# Editing a minibinder against methanol dehydrogenase, one side chain at a time

The target is methanol dehydrogenase from Betaproteobacteria, possibly just one domain of it: MLGTIGGTRAADAPLYTVVDGNKVDSNTIKGWHTWRAMACERCHGANQEGLVGPALVDSLKVLTKEQFKTTVLLGRMEKGMPNFNGSKQVVENIDFLYAFLKGRSDGAIKPGRLEEIK

The starting design is a 93-residue minibinder: GEPFDEESLALLEEIFEIVEELFGDRGEKFRRFVRFVRGVLEDIKRGHPHRKIFVWQAYVFFKRYVEEAGISPSDPKVRRALELFEKLLERIQ

Predicted structure:
């Protein structure tokens, strides 16, 4: 089955790979697990559509990867976004979290549960 | 995660009632905060592993939304909610 290659073109390794909208590469699935483990949905919505925190499906259209990582790792404590630089899981998987969220923002990864490409 | 004890849940339930009273009629942005606090209460009743950070987030957002709504920091409901939040945060340390 042909998958969608996203985020990066031709000569570079893709940011994520998606098949059927809900099957993703092994790194991107770690991003989704990190999303769930850190309960990001409480503030950003179960489908990244926003609540008290911004809609990440929109934010990732304009944030660079480095801006995203800085925001997540340093947080915005006075605004209720924790700093995650103390979380080993987030620090080790931040690139994968970005891949998952970018895939959602691009529309290539559908809302809901994901599976790993076998 | 272990669920909160009955007193902590009662504090959070009173906080939610105040939040709804202060923000329920102020438009969509503030209704989103009401929904957020309701979600926090439900997650905590289920013993969610991040329940302590959710309480802290609700406290930070409450202060921000009071300011954004233009509600006086001397408002009796605001003062009561802040007292309840501080008591709750101490209990769940």
């Amino acid at each position: 089955m042909l998958g969608t290659i996203g985020g990066t073109r031709a000569a570079d390794a893709p940011l994520y790979t998606v098949v059927d909208g809900n099957k993703v590469d092994s790194n991107t699935i770690k991003g989704w697990h990190t999303w769930r483990a850190m309960a990001c949905e409480r503030c950003h919505g179960a489908n990244q559509e926003g609540l008290v925190g911004p809609a990440l499906v929109d934010s990732l259209k304009v944030l660079t990867k480095e801006q995203f990582k800085t925001t997540v790792l340093l947080g915005r404590m006075e605004k209720g976004m924790p700093n995650f630089n103390g979380s080993k899981q987030v620090v080790e998987n931040i690139d994968f979290l970005y891949a998952f969220l970018k895939g959602r923002s691009d529309g290539a990864i559908k809302p809901g549960r994901l599976e790993e490409i076998k | 995660g272990e669920p909160f004890d009955e007193e902590s849940l009662a504090l959070l339930e009173e906080i939610f009632e105040i939040v709804e009273e202060l923000f329920g009629d102020r438009g969509e942005k503030f209704r989103r905060f009401v929904r957020f606090v309701r979600g926090v209460l439900e997650d905590i009743k289920r013993g969610h592993p991040h329940r302590k950070i959710f309480v802290w987030q609700a406290y930070v957002f409450f202060k921000r939304y009071v300011e954004e709504a233009g509600i006086s920091p001397s408002d009796p409901k605001v003062r009561r909610a802040l007292e309840l939040f501080e008591k709750l945060l101490e209990r769940i340390q």

The site on the target combines helical residues (Ala37, Met38, Arg42, Cys43, Met77, Glu78 and Lys79) with loop residues (Ala39, Leu51, Val52, Gly80, Met81 and Pro82). The binder meets it with its second and third helices and the loop between them. All structures and binding outcomes here are computed predictions, and none has been measured.

Each round makes one swap in the current lead, the best design up to that point.

## Round 1: R32K

What happens when lysine replaces Arg32 on the binder's second helix? Predicted binding is about the same, so the starting design stays. Both side chains rest against the target's Leu51, and both offer a long, positively charged arm. Elsewhere, binder Trp56 loses touch with target Pro82, and binder Val60 with target Gly80, at no evident cost.

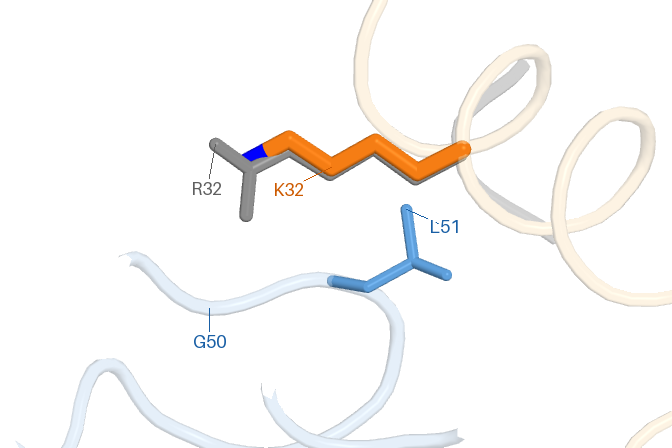
R32K, with the old side chain in gray, the new one in orange, and target Gly50 and Leu51 in blue. Each close-up shows one of several predicted models, with close polar atoms joined by dashes; the description keeps to bonds found in a majority of the models.

## Round 2: F54M

How does methionine compare with Phe54 on the binder's third helix? It makes neither a better nor a poorer predicted binder, and phenylalanine stays. The ring lies against target Ala39 and Arg42, while methionine only grazes them, suggesting that close packing here is not essential.

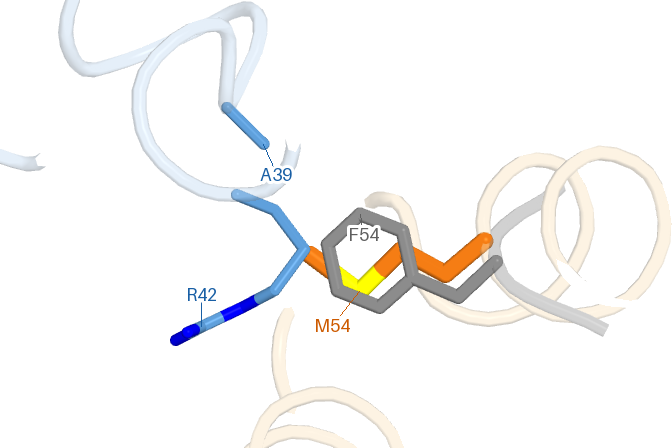
F54M beside target Ala39 and Arg42.

## Round 3: F33I

What does isoleucine do in place of the binder's Phe33? It gives a better predicted binder, which becomes the current lead. Contact between this second-helix position and target Val52 actually fades, but binder Arg35 now meets target Leu51. The smaller hydrophobic side chain may let the helix settle more comfortably.

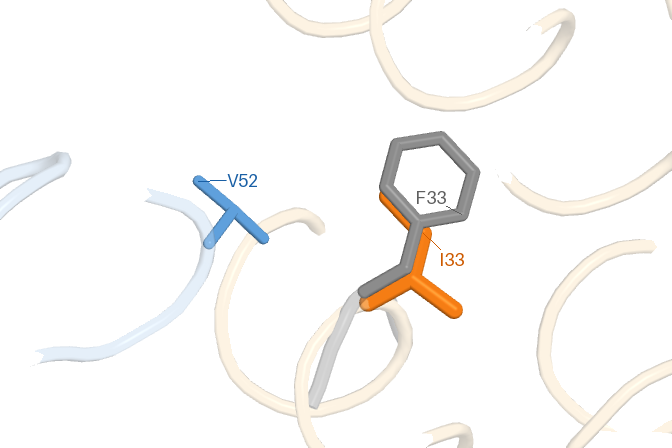
F33I beside target Val52.

## Round 4: R35E

Does reversing the charge of the binder's Arg35 matter? Predicted binding hardly changes, and the swap is dropped. Glutamate leans on target Leu51 as arginine does, so this second-helix contact probably relies on the side chain's carbon stem. Binder Arg46 also stops sitting close to the similarly charged target Arg42.

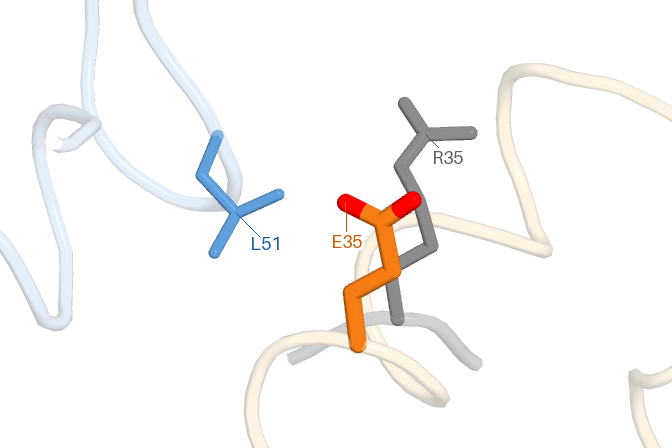
R35E beside target Leu51.

## Round 5: Y65W

What if the binder's Tyr65, on the third helix, grows into tryptophan? The result is a poorer predicted binder, so tyrosine stays. Either ring touches target Val52, and the variant even adds contacts, from binder Gln57 to target Pro82 and from binder Phe61 to target Cys43. The contacts do not explain the decline.

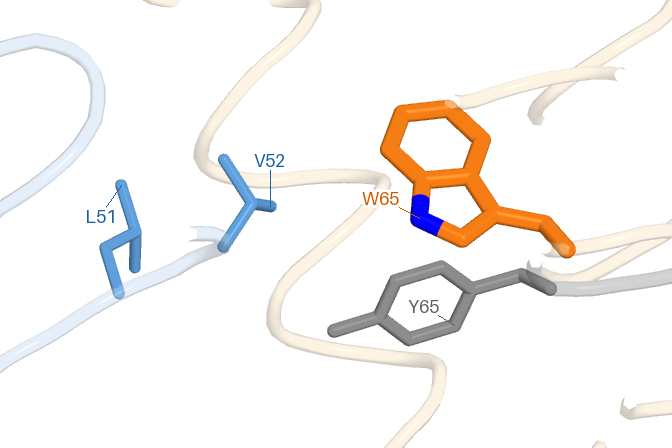
Y65W with target Leu51 and Val52.

## Round 6: V60K

How does lysine fare in place of the binder's Val60? This variant is a poorer predicted binder and is set aside. From the third helix, valine nestles against target Lys79 and Gly80, whereas lysine only skims target Met77 and Gly80. Losing that compact fit, and placing a positive charge near the target's own lysine, may both hurt.

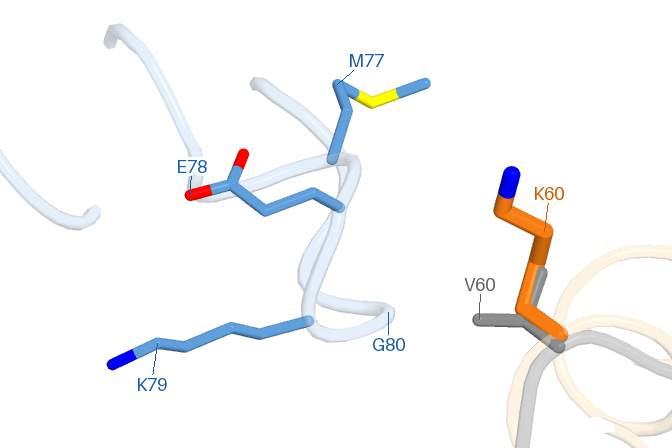
V60K with target Met77, Glu78, Lys79 and Gly80.

## Round 7: R32Q

What about glutamine for the binder's Arg32? A poorer predicted binder results, and arginine remains. In the current lead, arginine touches target Leu51 and hydrogen-bonds to its backbone, but glutamine keeps only the touch. Binder Arg64 also shifts its backbone hydrogen bond from target Lys79 to Val52. Since lysine is tolerated at position 32 without the bond, the missing positive charge may be what matters.

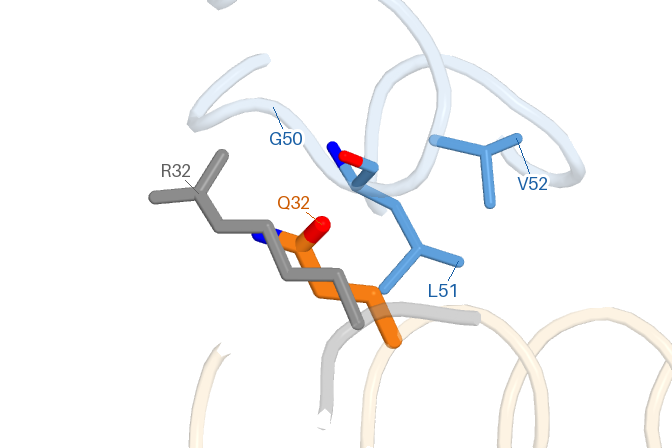
R32Q with target Gly50, Leu51 and Val52.

## Round 8: H50I

What follows when His50, in the binder's connecting loop, becomes isoleucine? The design is a poorer predicted binder, so histidine is retained. Histidine hydrogen-bonds to the backbone of target Ala37 and sits against Met38. Isoleucine's side chain cannot form that bond and finds no lasting contact, which likely explains the loss. Binder Phe36 also parts from target Leu51.

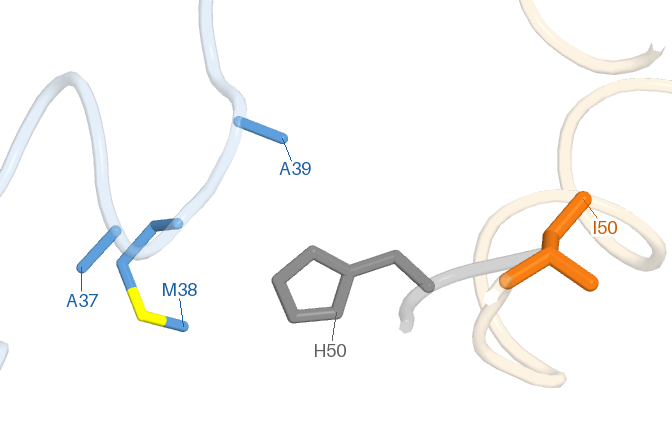
H50I with target Ala37, Met38 and Ala39.

## Round 9: I33V

Does trimming the binder's Ile33 to valine make a difference? The two are comparable predicted binders, and isoleucine stays. Each only brushes target Val52, so either branched hydrophobic residue seems to suit the space. Binder Arg46 again moves away from target Arg42.

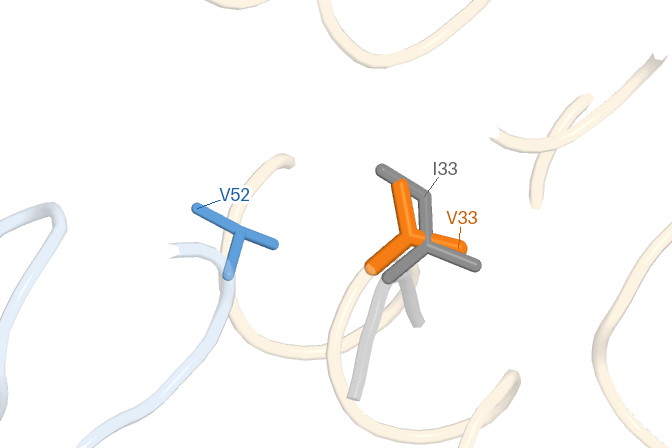
I33V beside target Val52.

## Round 10: I53T

What does threonine do in place of Ile53 on the binder's third helix? It yields a better predicted binder, and I53T joins F33I in the current lead. Both the old residue and its smaller, more polar replacement make only glancing contact with target Pro82. Binder Arg46 separates from target Arg42, which could ease repulsion, but the same change brings no gain in rounds 4 and 9. The cause remains unclear.

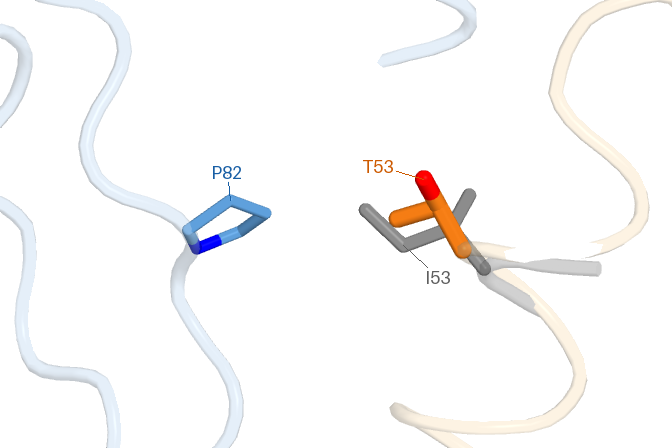
I53T beside target Pro82.

## Round 11: R32K

How does lysine compare with the binder's Arg32 in this updated design? Once more it makes a similar predicted binder, and arginine stays. Contact with target Leu51 persists. Binder Arg46 returns to the vicinity of target Arg42 without an evident penalty, another sign that this pairing matters little.

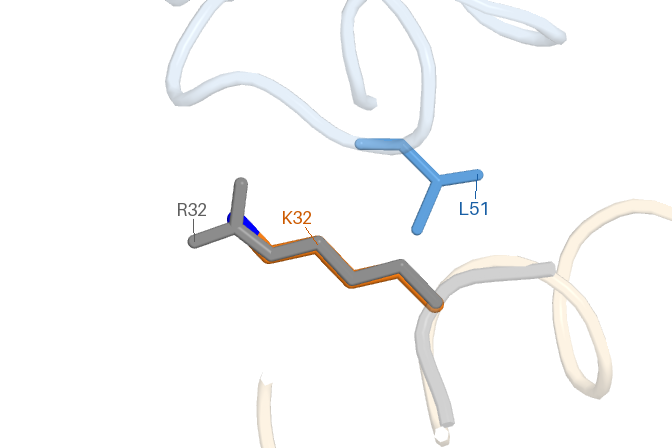
R32K beside target Leu51.

## Round 12: F36N

What if asparagine replaces Phe36 on the binder's second helix? The variant is a far poorer predicted binder and is discarded. Phenylalanine spans target Arg42, Cys43, Leu51 and Val52. With asparagine, the binder cannot be placed reliably, so its contacts are unknown. A short polar side chain probably cannot cover this largely hydrophobic patch.

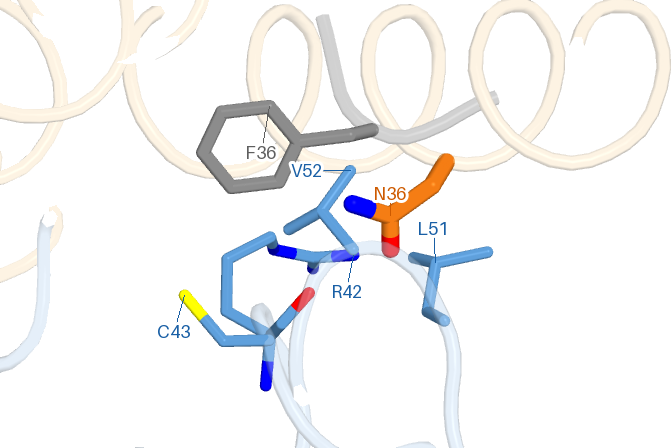
F36N laid onto the earlier design's pose, with target Arg42, Cys43, Leu51 and Val52.

## Round 13: F36M

And methionine for the binder's Phe36? This too is a far poorer predicted binder, leaving the current lead unchanged. Methionine reaches target Leu51 and Val52 but misses Arg42 and Cys43, and binder Arg64 stops packing against target Lys79. Hydrophobic character alone appears insufficient: the broad, flat ring seems necessary to bridge both sides of the patch.

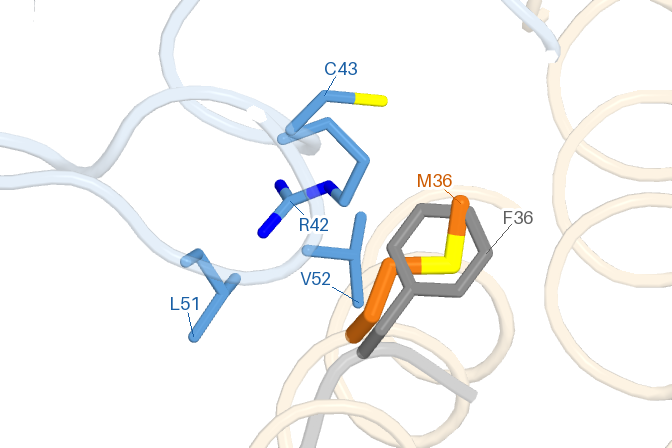
F36M with target Arg42, Cys43, Leu51 and Val52.

## Round 14: F61H

What changes with histidine in place of Phe61 on the binder's third helix? Predicted binding holds roughly level, and the swap is not kept. Phenylalanine contacts target Val52, Lys79 and Gly80, while histidine keeps only Val52, which may be enough. Binder Arg64 also loses its hydrogen bond to target Lys79, and binder Arg46 approaches target Arg42.

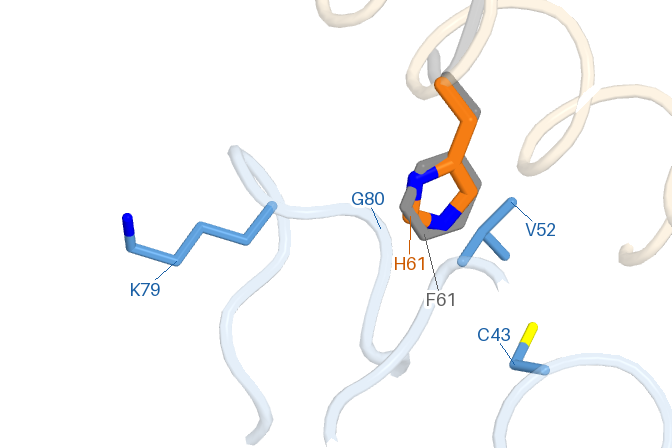
F61H with target Cys43, Val52, Lys79 and Gly80.

## Round 15: F54W

How does tryptophan fare in place of the binder's Phe54? It makes a poorer predicted binder, so phenylalanine remains. The larger ring keeps contact with target Arg42 but loses Ala39, and binder Arg64 no longer rests on target Lys79. Given that methionine's loose fit is tolerated, excess bulk is a likelier cause than the missing alanine contact.

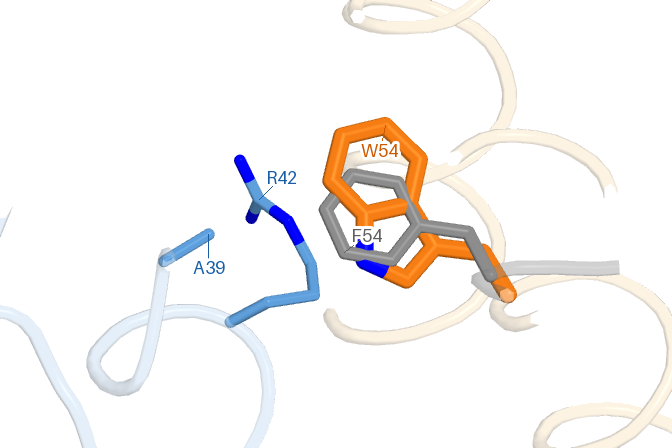
F54W beside target Ala39 and Arg42.

## Round 16: G39L

What happens when Gly39 on the binder's second helix becomes leucine? A better predicted binder emerges and takes over as the current lead. Glycine scarcely reaches target Arg42, whereas leucine packs against it. The added side chain plausibly fills a gap along the arginine's carbon stem, and leucine's greater preference for helices may also help.

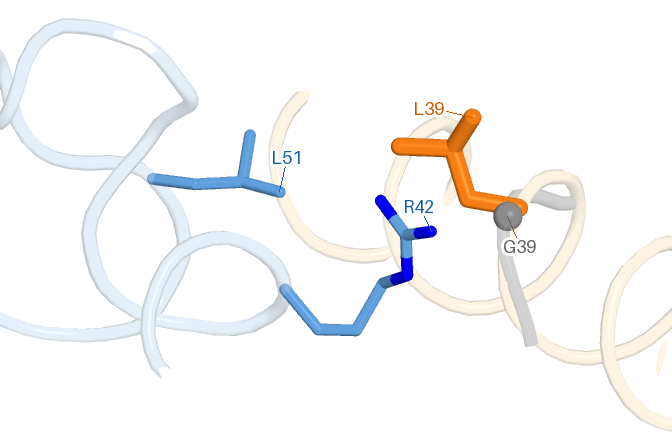
G39L with target Arg42 and Leu51.

## The design with F33I, G39L and I53T

The best design overall carries these three swaps and is a far better predicted binder than the start, with a confidently modelled interface: GEPFDEESLALLEEIFEIVEELFGDRGEKFRRIVRFVRLVLEDIKRGHPHRKTFVWQAYVFFKRYVEEAGISPSDPKVRRALELFEKLLERIQ

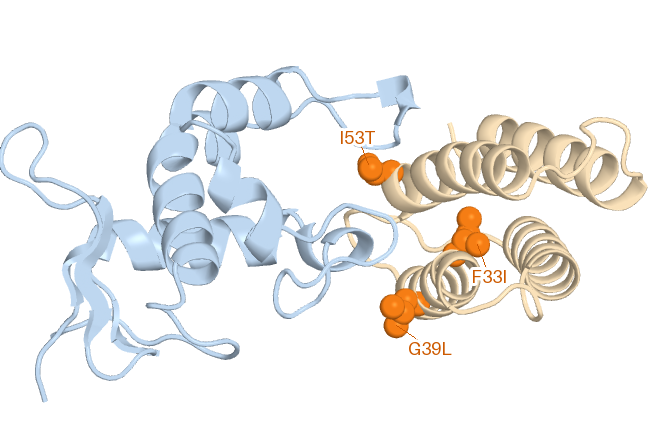
The final complex, with the target in pale blue, the binder in pale orange, and the side chains from F33I, G39L and I53T as orange spheres.

## What this target wants from a binder

Above all, the predictions favor phenylalanine at binder position 36, bridging target Arg42, Cys43, Leu51 and Val52. They also favor surrounding target Arg42: binder Leu39, Val40 and Phe54 pack against it while Asp43 forms a salt bridge, although positions 40 and 43 are untested.

Elsewhere on the binder, the predicted preferences are a hydrogen-bonding histidine at 50, a compact valine at 60, arginine or lysine at 32, isoleucine or valine at 33, and threonine over isoleucine at 53. Position 35 tolerates glutamate, 54 methionine and 61 histidine. Binder Trp56, Gln57 and Arg64 engage the target's Met77 to Pro82 stretch, but no swap tests them directly.

The predictions argue against asparagine or methionine at binder position 36, tryptophan at 54 or 65, lysine at 60, isoleucine at 50 and glutamine at 32. Size seems to need matching to each spot: the favored design adds a side chain beside target Arg42, yet carries a smaller one at position 33, beside target Val52.